Q: What is the target?

A: A serine hydrolase domain-containing protein from Aspergillus, possibly just one domain of it. The site is mostly loops, with some helical residues.

Q: The target sequence is: MRFLCLHGVGDNAQILQHQTAAIRYELSDQHTYEFVEGAIPWKASNQDAVHSDEATFTYCDPYQADSCLRAIHDLDRFFEDEGPFDGMIGFSLGACLTITWLKHKQNALEMGEIARLPVQVAILFGASHVYDCTMLEKGSTVGLDPSHPGLRLDVPSVHIWGSQDPLKSLAQRTTDFFNPERLSIYVHEKGHVIPSSIEEVVCVVKAINRAIGAICPE

The starting minibinder, 94 residues long, is: SIPLEELMKDLTEDEFQAVIKGARLRSKDGDMDGQIKVIMGAMQGQDEKDLEKPEPEVEVDEEVAEQLREALSQFSGWDVALVARGMLEEKRAQ

Modelled complex:
């Protein structure tokens, strides 16, 4: 499977590549990964020594509606130019934009503008805020209400967050946007991170393989 | 350590709005100390105009500052305002 990978705010493509290395090693070697870097310079808040001197970026300013809307439209263009991709992997802002973009494509599907959702699996680490694209057009960054999710995304999904993540309640609520019969949840014991211990990686890989198996059952 | 949500649970709606605006100004630059001052200023009743200043005048409680630093060490630099907005929306729904 070909995965499009989106990093968090104040990160970069190389950071996400490092963060996912253990998981990618334990997955099948038949997968490929495209790590796309944000175009907007953004200072990292984390002072990890190895990565603190590298250039860091975001796909959008999370608090500027026009920036967020442009990022959604840039994803549309990227899929047209560089696609197809079988799945998406997102961390933090990257996970938020993945779900936001899928909801945007769901609306296009319901209006008959596309024949199917453009990806077959979503892998989401530390998701939190899902933008309402209609409100983005009106200059507001208000999110979609998970208690009124509308038509659920009928795509296999994997939702990973930490029990020590201050955003854990928001991450849990993002699962309401997906078909509950086709999602998997793994909650690890750390904070707002992609887990990388052997035990954690095994759990994540099992969930990913289950989601991939749900795309095309033989 | 004490989660950021627990440290901010007693803020009023106006104080949450002040945190949202003050933290946004500091998130792009990864200014953790600035974000700590914004939250402490909101706890002390400062408004959004005061917290939008580059150097808000905040009475530093060293124990609270340490608790906030421990909680914020788990965040990327944009999350404080996102947490505050989520809590404000939840408070308004009640």
């Amino acid at each position: 499977m070909r995965f499009l990978c989106l990093h968090g705010v104040g990160d970069n493509a190389q950071i996400l590549q490092h963060q996912t290395a253990a998981i990618r090693y334990e997955l099948s070697d038949q997968h490929t990964y495209e790590f796309v870097e944000g175009a907007i310079p953004w200072k990292a808040s984390n002072q990890d020594a190895v990565h603190s001197d590298e250039a860091t970026f975001t796909y959008c300013d999370p608090y500027q509606a026009d920036s967020c809307l442009r990022a959604i439209h840039d994803l549309d263009r990227f899929f047209e130019d560089e696609g197809p991709f079988d799945g998406m992997i997102g961390f933090s802002l990257g996970a938020c934009l993945t779900i936001t973009w899928l909801k945007h494509k769901q609306n296009a599907l319901e209006m008959g503008e596309i024949a199917r959702l453009p990806v077959q699996v979503a892998i989401l680490f530390g998701a939190s805020h899902v933008y309402d694209c209609t409100m983005l057009e009106k200059g507001s960054t208000v999110g979609l209400d998970p208690s009124h999710p509308g038509l659920r995304l009928d795509v296999p999904s994997v939702h990973i967050w930490g029990s020590q993540d201050p955003l854990k309640s928001l991450a849990q609520r993002t699962t309401d946007f997906f078909n509950p019969e086709r999602l998997s949840i793994y909650v690890h014991e750390k904070g707002h991170v992609i887990p990388s211990s052997i035990e954690e990686v095994v759990c994540v890989v099992k969930a990913i393989n289950r989601a991939i198996g749900a795309i095309c059952p033989e | 350590s004490i989660p950021l949500e627990e440290l901010m649970k007693d803020l009023t709606e106006d104080e949450f709005q002040a945190v949202i605006k003050g933290a946004r100004l500091r998130s792009k630059d990864g200014d953790m100390d600035g974000q700590i001052k914004v939250i402490m200023g909101a706890m002390q009743g400062q408004d959004e105009k005061d917290l939008e200043k580059p150097e808000p005048e905040v009475e530093v409680d060293e124990e609270v500052a340490e608790q906030l630093r421990e909680a914020l060490s788990q965040f990327s630099g944009w999350d404080v305002a996102l947490v505050a907005r989520g809590m404000l929306e939840e408070k308004r729904a009640q």

How are its mutants judged?

A: Each is compared with the template, the best design so far. All structures and effects on binding come from computation rather than measurement.

Q: The starting binder has no reliable pose, so L82, in helix 6, has no assignable contacts. Does L82N favour binding or disfavour it?

A: Neither, the prediction suggests. The mutant also lacks a reliable pose, so it says little about this position. The template stays.

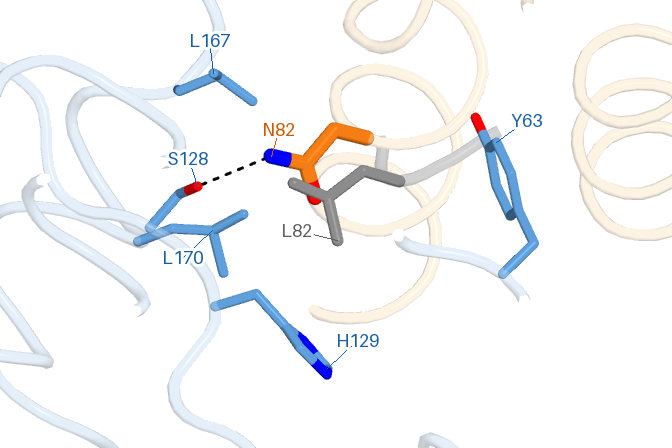
L82N near target H129 and L167, with the old side chain gray, the new one orange and target residues blue. Throughout, dashed lines are the polar contacts of just the one model drawn; the text goes by what most predictions agree on, which may be fewer bonds.

Q: The binder's loop residue F75 likewise has no defined partner. How would you describe the impact of F75L on binding?

A: Most likely positive, with a large predicted gain. The binder now settles into a pose with L75 against target P166, perhaps because leucine fits where a rigid ring cannot. This becomes the template.

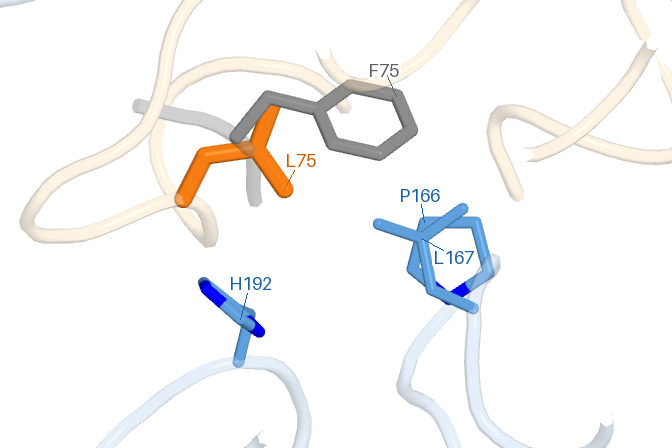
F75L beside target P166, L167 and H192.

Q: Binder D79, in helix 6, hydrogen-bonds to target Y63. Could D79M give a tighter hold?

A: No, a far looser predicted hold, and the pose becomes uncertain. This position may need a hydrogen-bonding group that methionine lacks. D79 stays.

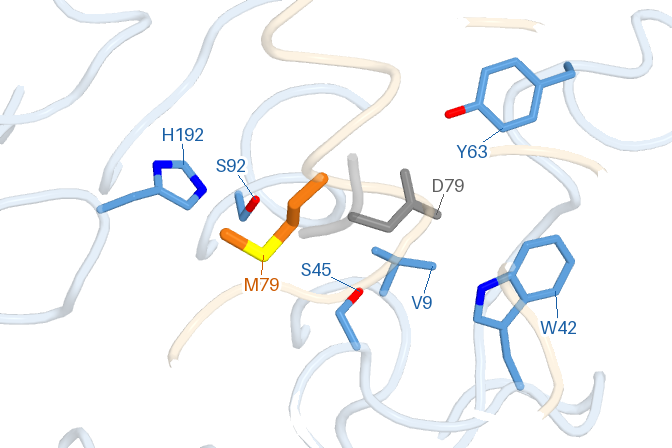
D79M overlaid on the template's pose, near target Y63, S92 and H192.

Q: Binder L75 rests on target P166. Does L75V favour binding or disfavour it?

A: The prediction strongly disfavours it, and no dependable pose remains. Valine may be too short where phenylalanine is too bulky, so hydrophobicity alone seems insufficient. L75 stays.

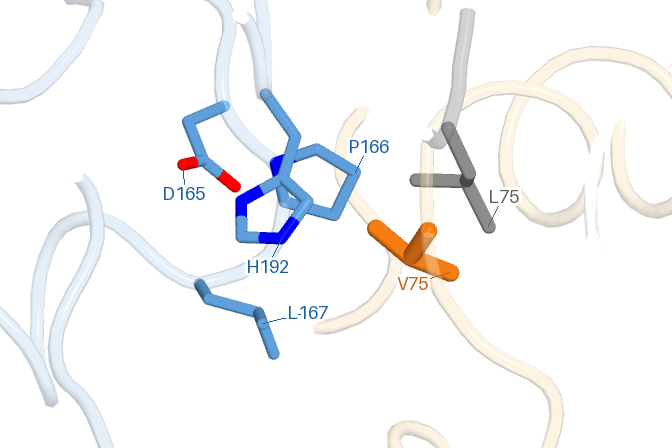
L75V near target P166, L167 and H192.

Q: Binder E5, in helix 1, also lies against target P166. What is the impact of E5R?

A: Strongly positive, as modelled. R5 keeps that contact and hydrogen-bonds to the proline's backbone, plausibly because arginine can donate a bond to a carbonyl, unlike charged glutamate. Binder S27 also gains contact with target Y63, and binder Q74 with target H192 and V193. The template takes this change.

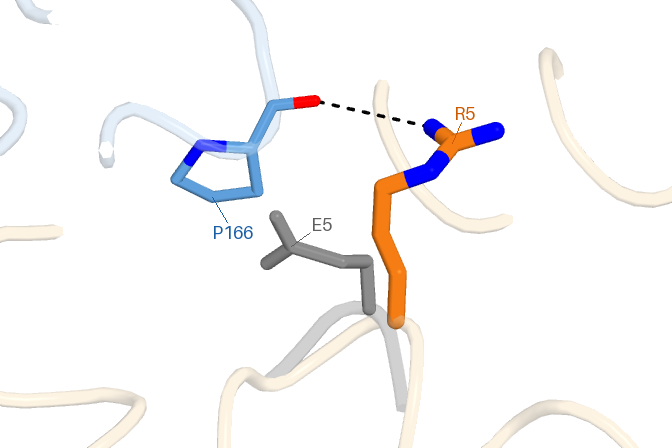
E5R beside target P166.

Q: The binder's loop residue G30 grazes target K43, A44 and S45. Could G30H tighten the hold?

A: No, a much looser hold is expected. H30 presses on all three and bonds to the backbone of target A44, but the backbones of binder G77 and W78 lose their hydrogen bonds to target Y63. The new contacts seem to cost more valuable ones. G30 stays.

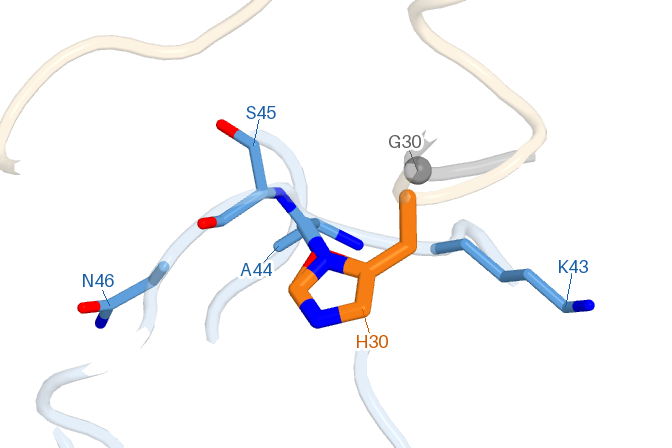
G30H beside target K43, A44 and S45.

Q: Binder R24, in helix 2, leans on target Y63. Does R24K favour binding or disfavour it?

A: Neither, it seems from the prediction. K24 makes the same contact, suggesting that either long side chain can cover the ring. The template keeps R24.

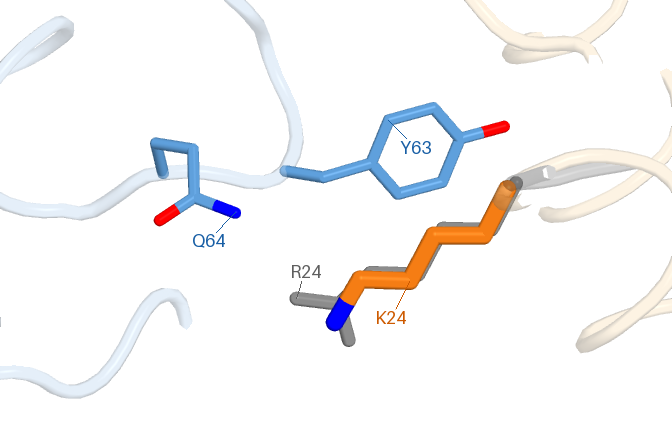
R24K near target Y63 and Q64.

Q: Binder W78, in helix 6, nestles among target P62, Y63, L93, C96 and H129, its backbone bonded to Y63. How would you describe the impact of W78L?

A: Very negative, by prediction. The pose shifts, with L78 against target L167 and H192 and its backbone bonded to target S45. Binder Q74 and D79 lose their interactions with target H192, and binder G77 its bond to target Y63. Leucine probably cannot fill the tryptophan's pocket. W78 stays.

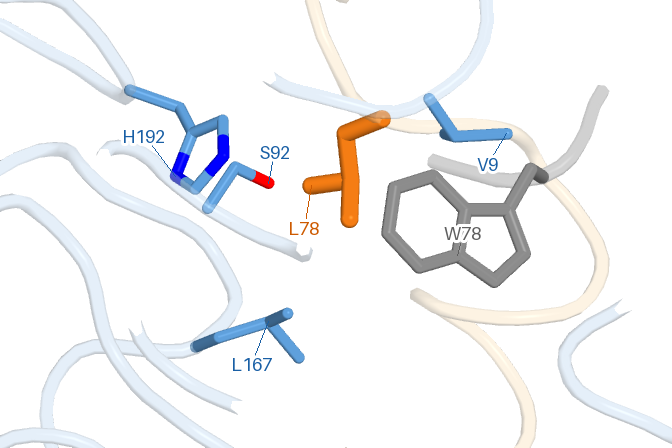
W78L with the template overlaid on the mutant's pose, near target V9, S92, L167 and H192.

Q: Binder G30 skims the target's K43 to S45 loop, and binder L82 touches target H129. Could G30I with L82Y give a tighter hold?

A: No, a far looser computed hold, with no trustworthy pose. Either larger side chain might crowd the interface, but their effects cannot be separated. Neither is kept.

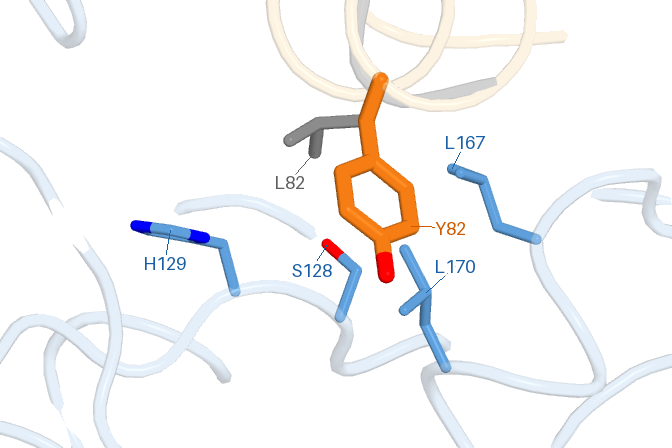
L82Y overlaid on the template's pose, near target H129, L167 and L170.

Q: The binder's loop residue S76 only brushes target V9 and S45. Does S76G favour binding or disfavour it?

A: It heavily disfavours predicted binding. G76 makes a backbone hydrogen bond to target S45, but binder M32 leaves target N46, and binder D79 loses its bond to target H192. Glycine may make the loop too flexible. S76 stays.

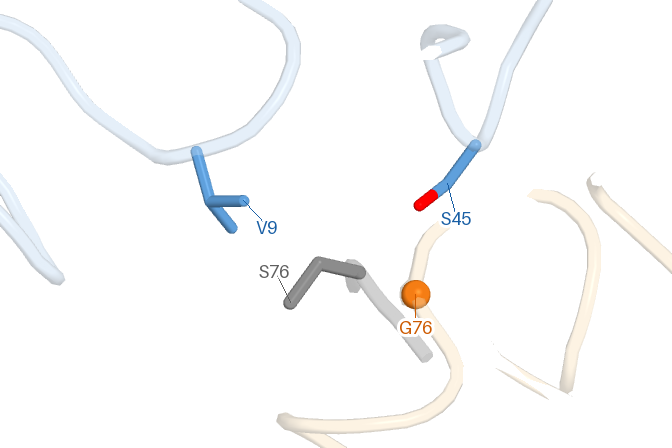
S76G beside target V9 and S45.

Q: Binder R24 and L82 touch target Y63 and H129, respectively. What is the impact of R24G with L82M?

A: Sharply negative, as computed. M82 still meets target H129, but G24 hardly reaches target Y63. The pose moves, and binder W78 gains contact with target V9 while losing its backbone bond to Y63. Uncovering that tyrosine may be the cost, though neither change is tested alone. The template stands.

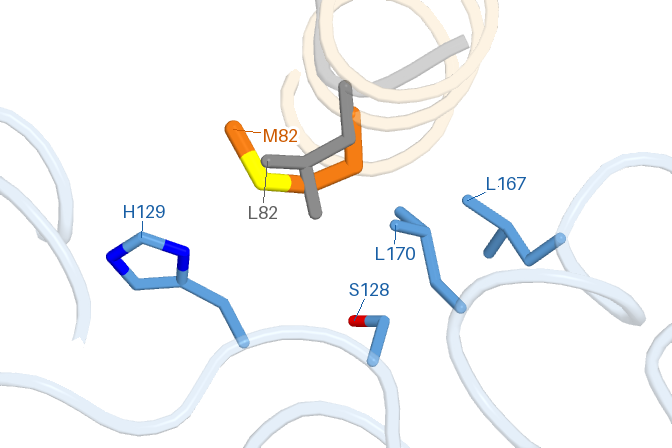
L82M near target H129, L167 and L170.

Q: Binder E48, in helix 4, and G86, in helix 6, make no lasting target contact. Could E48P with G86E tighten the hold?

A: Yes, a tighter hold is predicted. E86 hydrogen-bonds to target S169, rests against target L170 and forms a salt bridge with target R173, while P48 finds no consistent partner. The contacts point to glutamate complementing the positive arginine, but the gain belongs to the pair. Both enter the template.

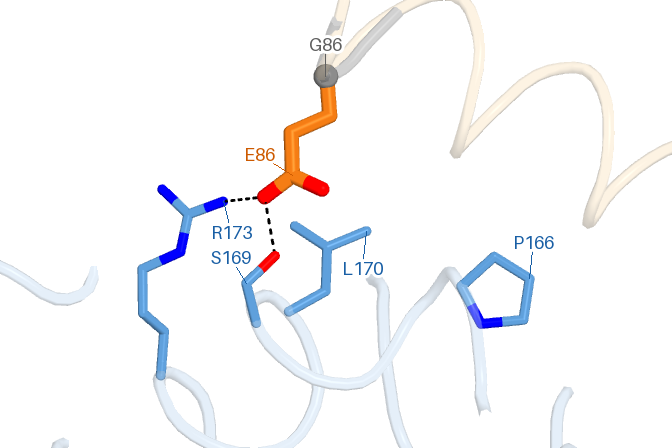
G86E beside target S169, L170 and R173.

Q: Binder M32, in helix 3, lies against target N46. Does M32N favour binding or disfavour it?

A: Neither, as modelled. N32 merely grazes target S45, so the methionine's contact appears dispensable. The template keeps M32.

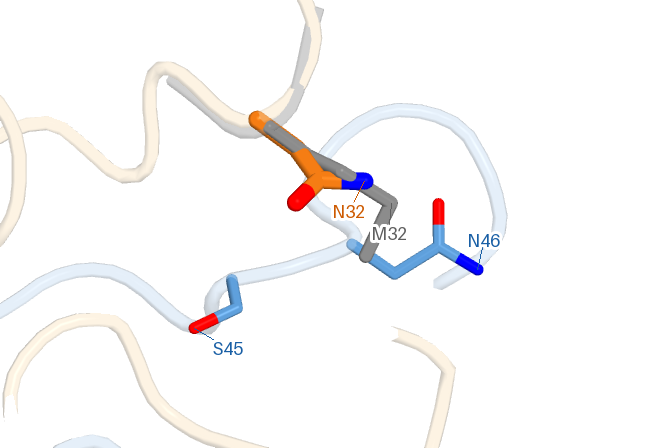
M32N near target S45 and N46.

Q: In this template, binder D79 touches target L167 and hydrogen-bonds to target H192. How would you describe the impact of D79S?

A: Negative, the prediction says. S79 scarcely reaches target S92, L167 and H192, so serine is probably too short. Binder S27 also loses its packing against target W42 and its bond to target Y63, and binder S73 its backbone bond to target N46. D79 stays.

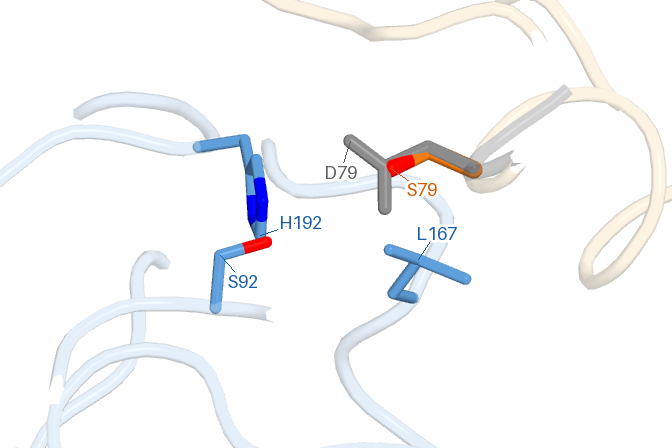
D79S beside target S92, L167 and H192.

Q: Binder W78 occupies the pocket lined by target P62, Y63, L93, C96 and H129. Could W78M give a tighter hold?

A: No, a looser one is expected. M78 keeps the backbone bond to target Y63 but packs against only P62 and L93. Hydrogen bonds from binder S27 to target Y63 and binder G77 to target S45 disappear. Flexible methionine seems to replace the broad ring only partly. W78 stays.

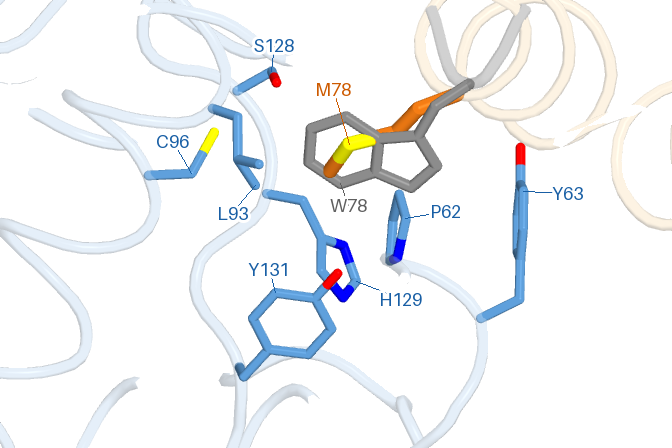
W78M among target P62, Y63, L93, C96 and H129.

Q: Back at binder D79, against target L167 and H192, does D79H favour binding or disfavour it?

A: Neither, going by the prediction. H79 touches both and hydrogen-bonds to target S92. Binder L4 gains contact with target P166, while binder M32 loses target N46. Polarity with enough reach may matter more here than negative charge. The template keeps D79.

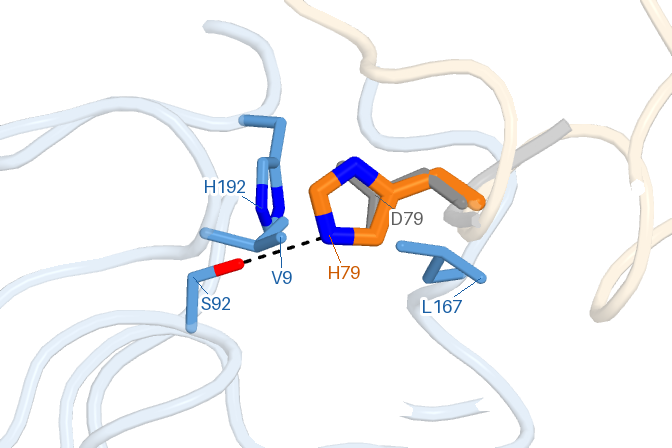
D79H beside target S92, L167 and H192.

Q: Binder K28, in helix 2, lies on target W42 and shares a backbone-to-backbone bond with target K43. Binder L75 touches target P166 and H192. What is the impact of K28F with L75R?

A: Severely negative, as predicted, leaving no credible pose. Arginine may suit the leucine's niche poorly, but either change could be responsible. Neither is kept.

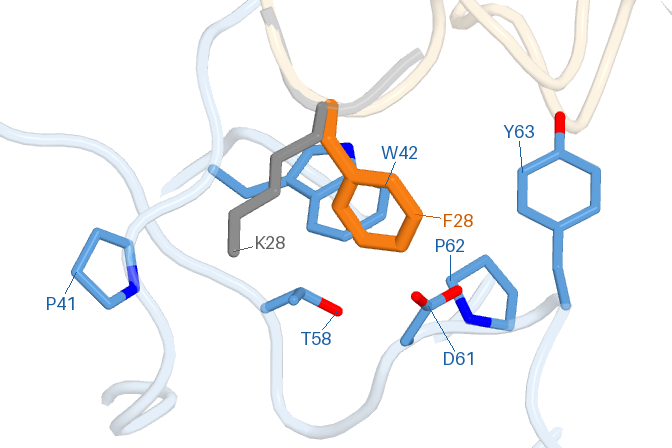
K28F overlaid on the template's pose, near target P41, W42 and Y63.

Q: Which design ranks best overall?

A: The one carrying E5R, E48P, F75L and G86E. It ranks far above the start and has a confidently predicted interface. Its sequence is: SIPLRELMKDLTEDEFQAVIKGARLRSKDGDMDGQIKVIMGAMQGQDPKDLEKPEPEVEVDEEVAEQLREALSQLSGWDVALVAREMLEEKRAQ

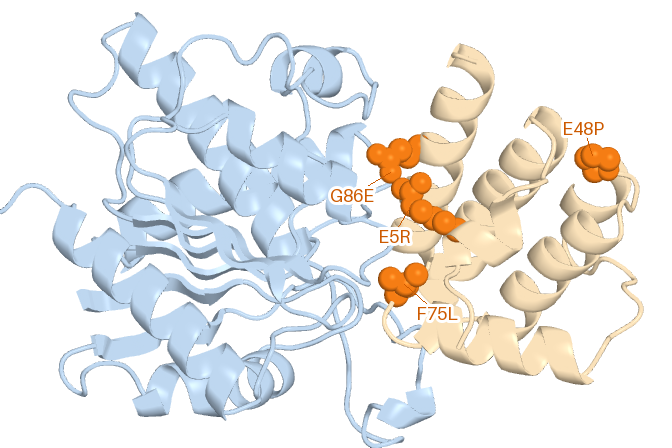
The final complex, with the target pale blue, the binder pale orange and side chains that differ from the start as orange spheres.

Q: What does this target want from a binder?

A: The predictions favour an interface centred on the binder's helix 6 and the loop before it. They prefer tryptophan at 78 for the pocket by target Y63, leucine at 75 against target P166, and aspartate or histidine at 79, reaching target H192. Arginine at 5 adds a bond to the target backbone, and glutamate at 86, tested only alongside binder P48, pairs with target R173. Binder position 24 accepts arginine or lysine against target Y63.

They disfavour shrinking binder W78, putting phenylalanine or valine at 75, methionine or serine at 79, glycine at 76, or bulk at 30. A new contact seems a poor trade when it costs hydrogen bonds to target Y63 or H192 elsewhere in the interface.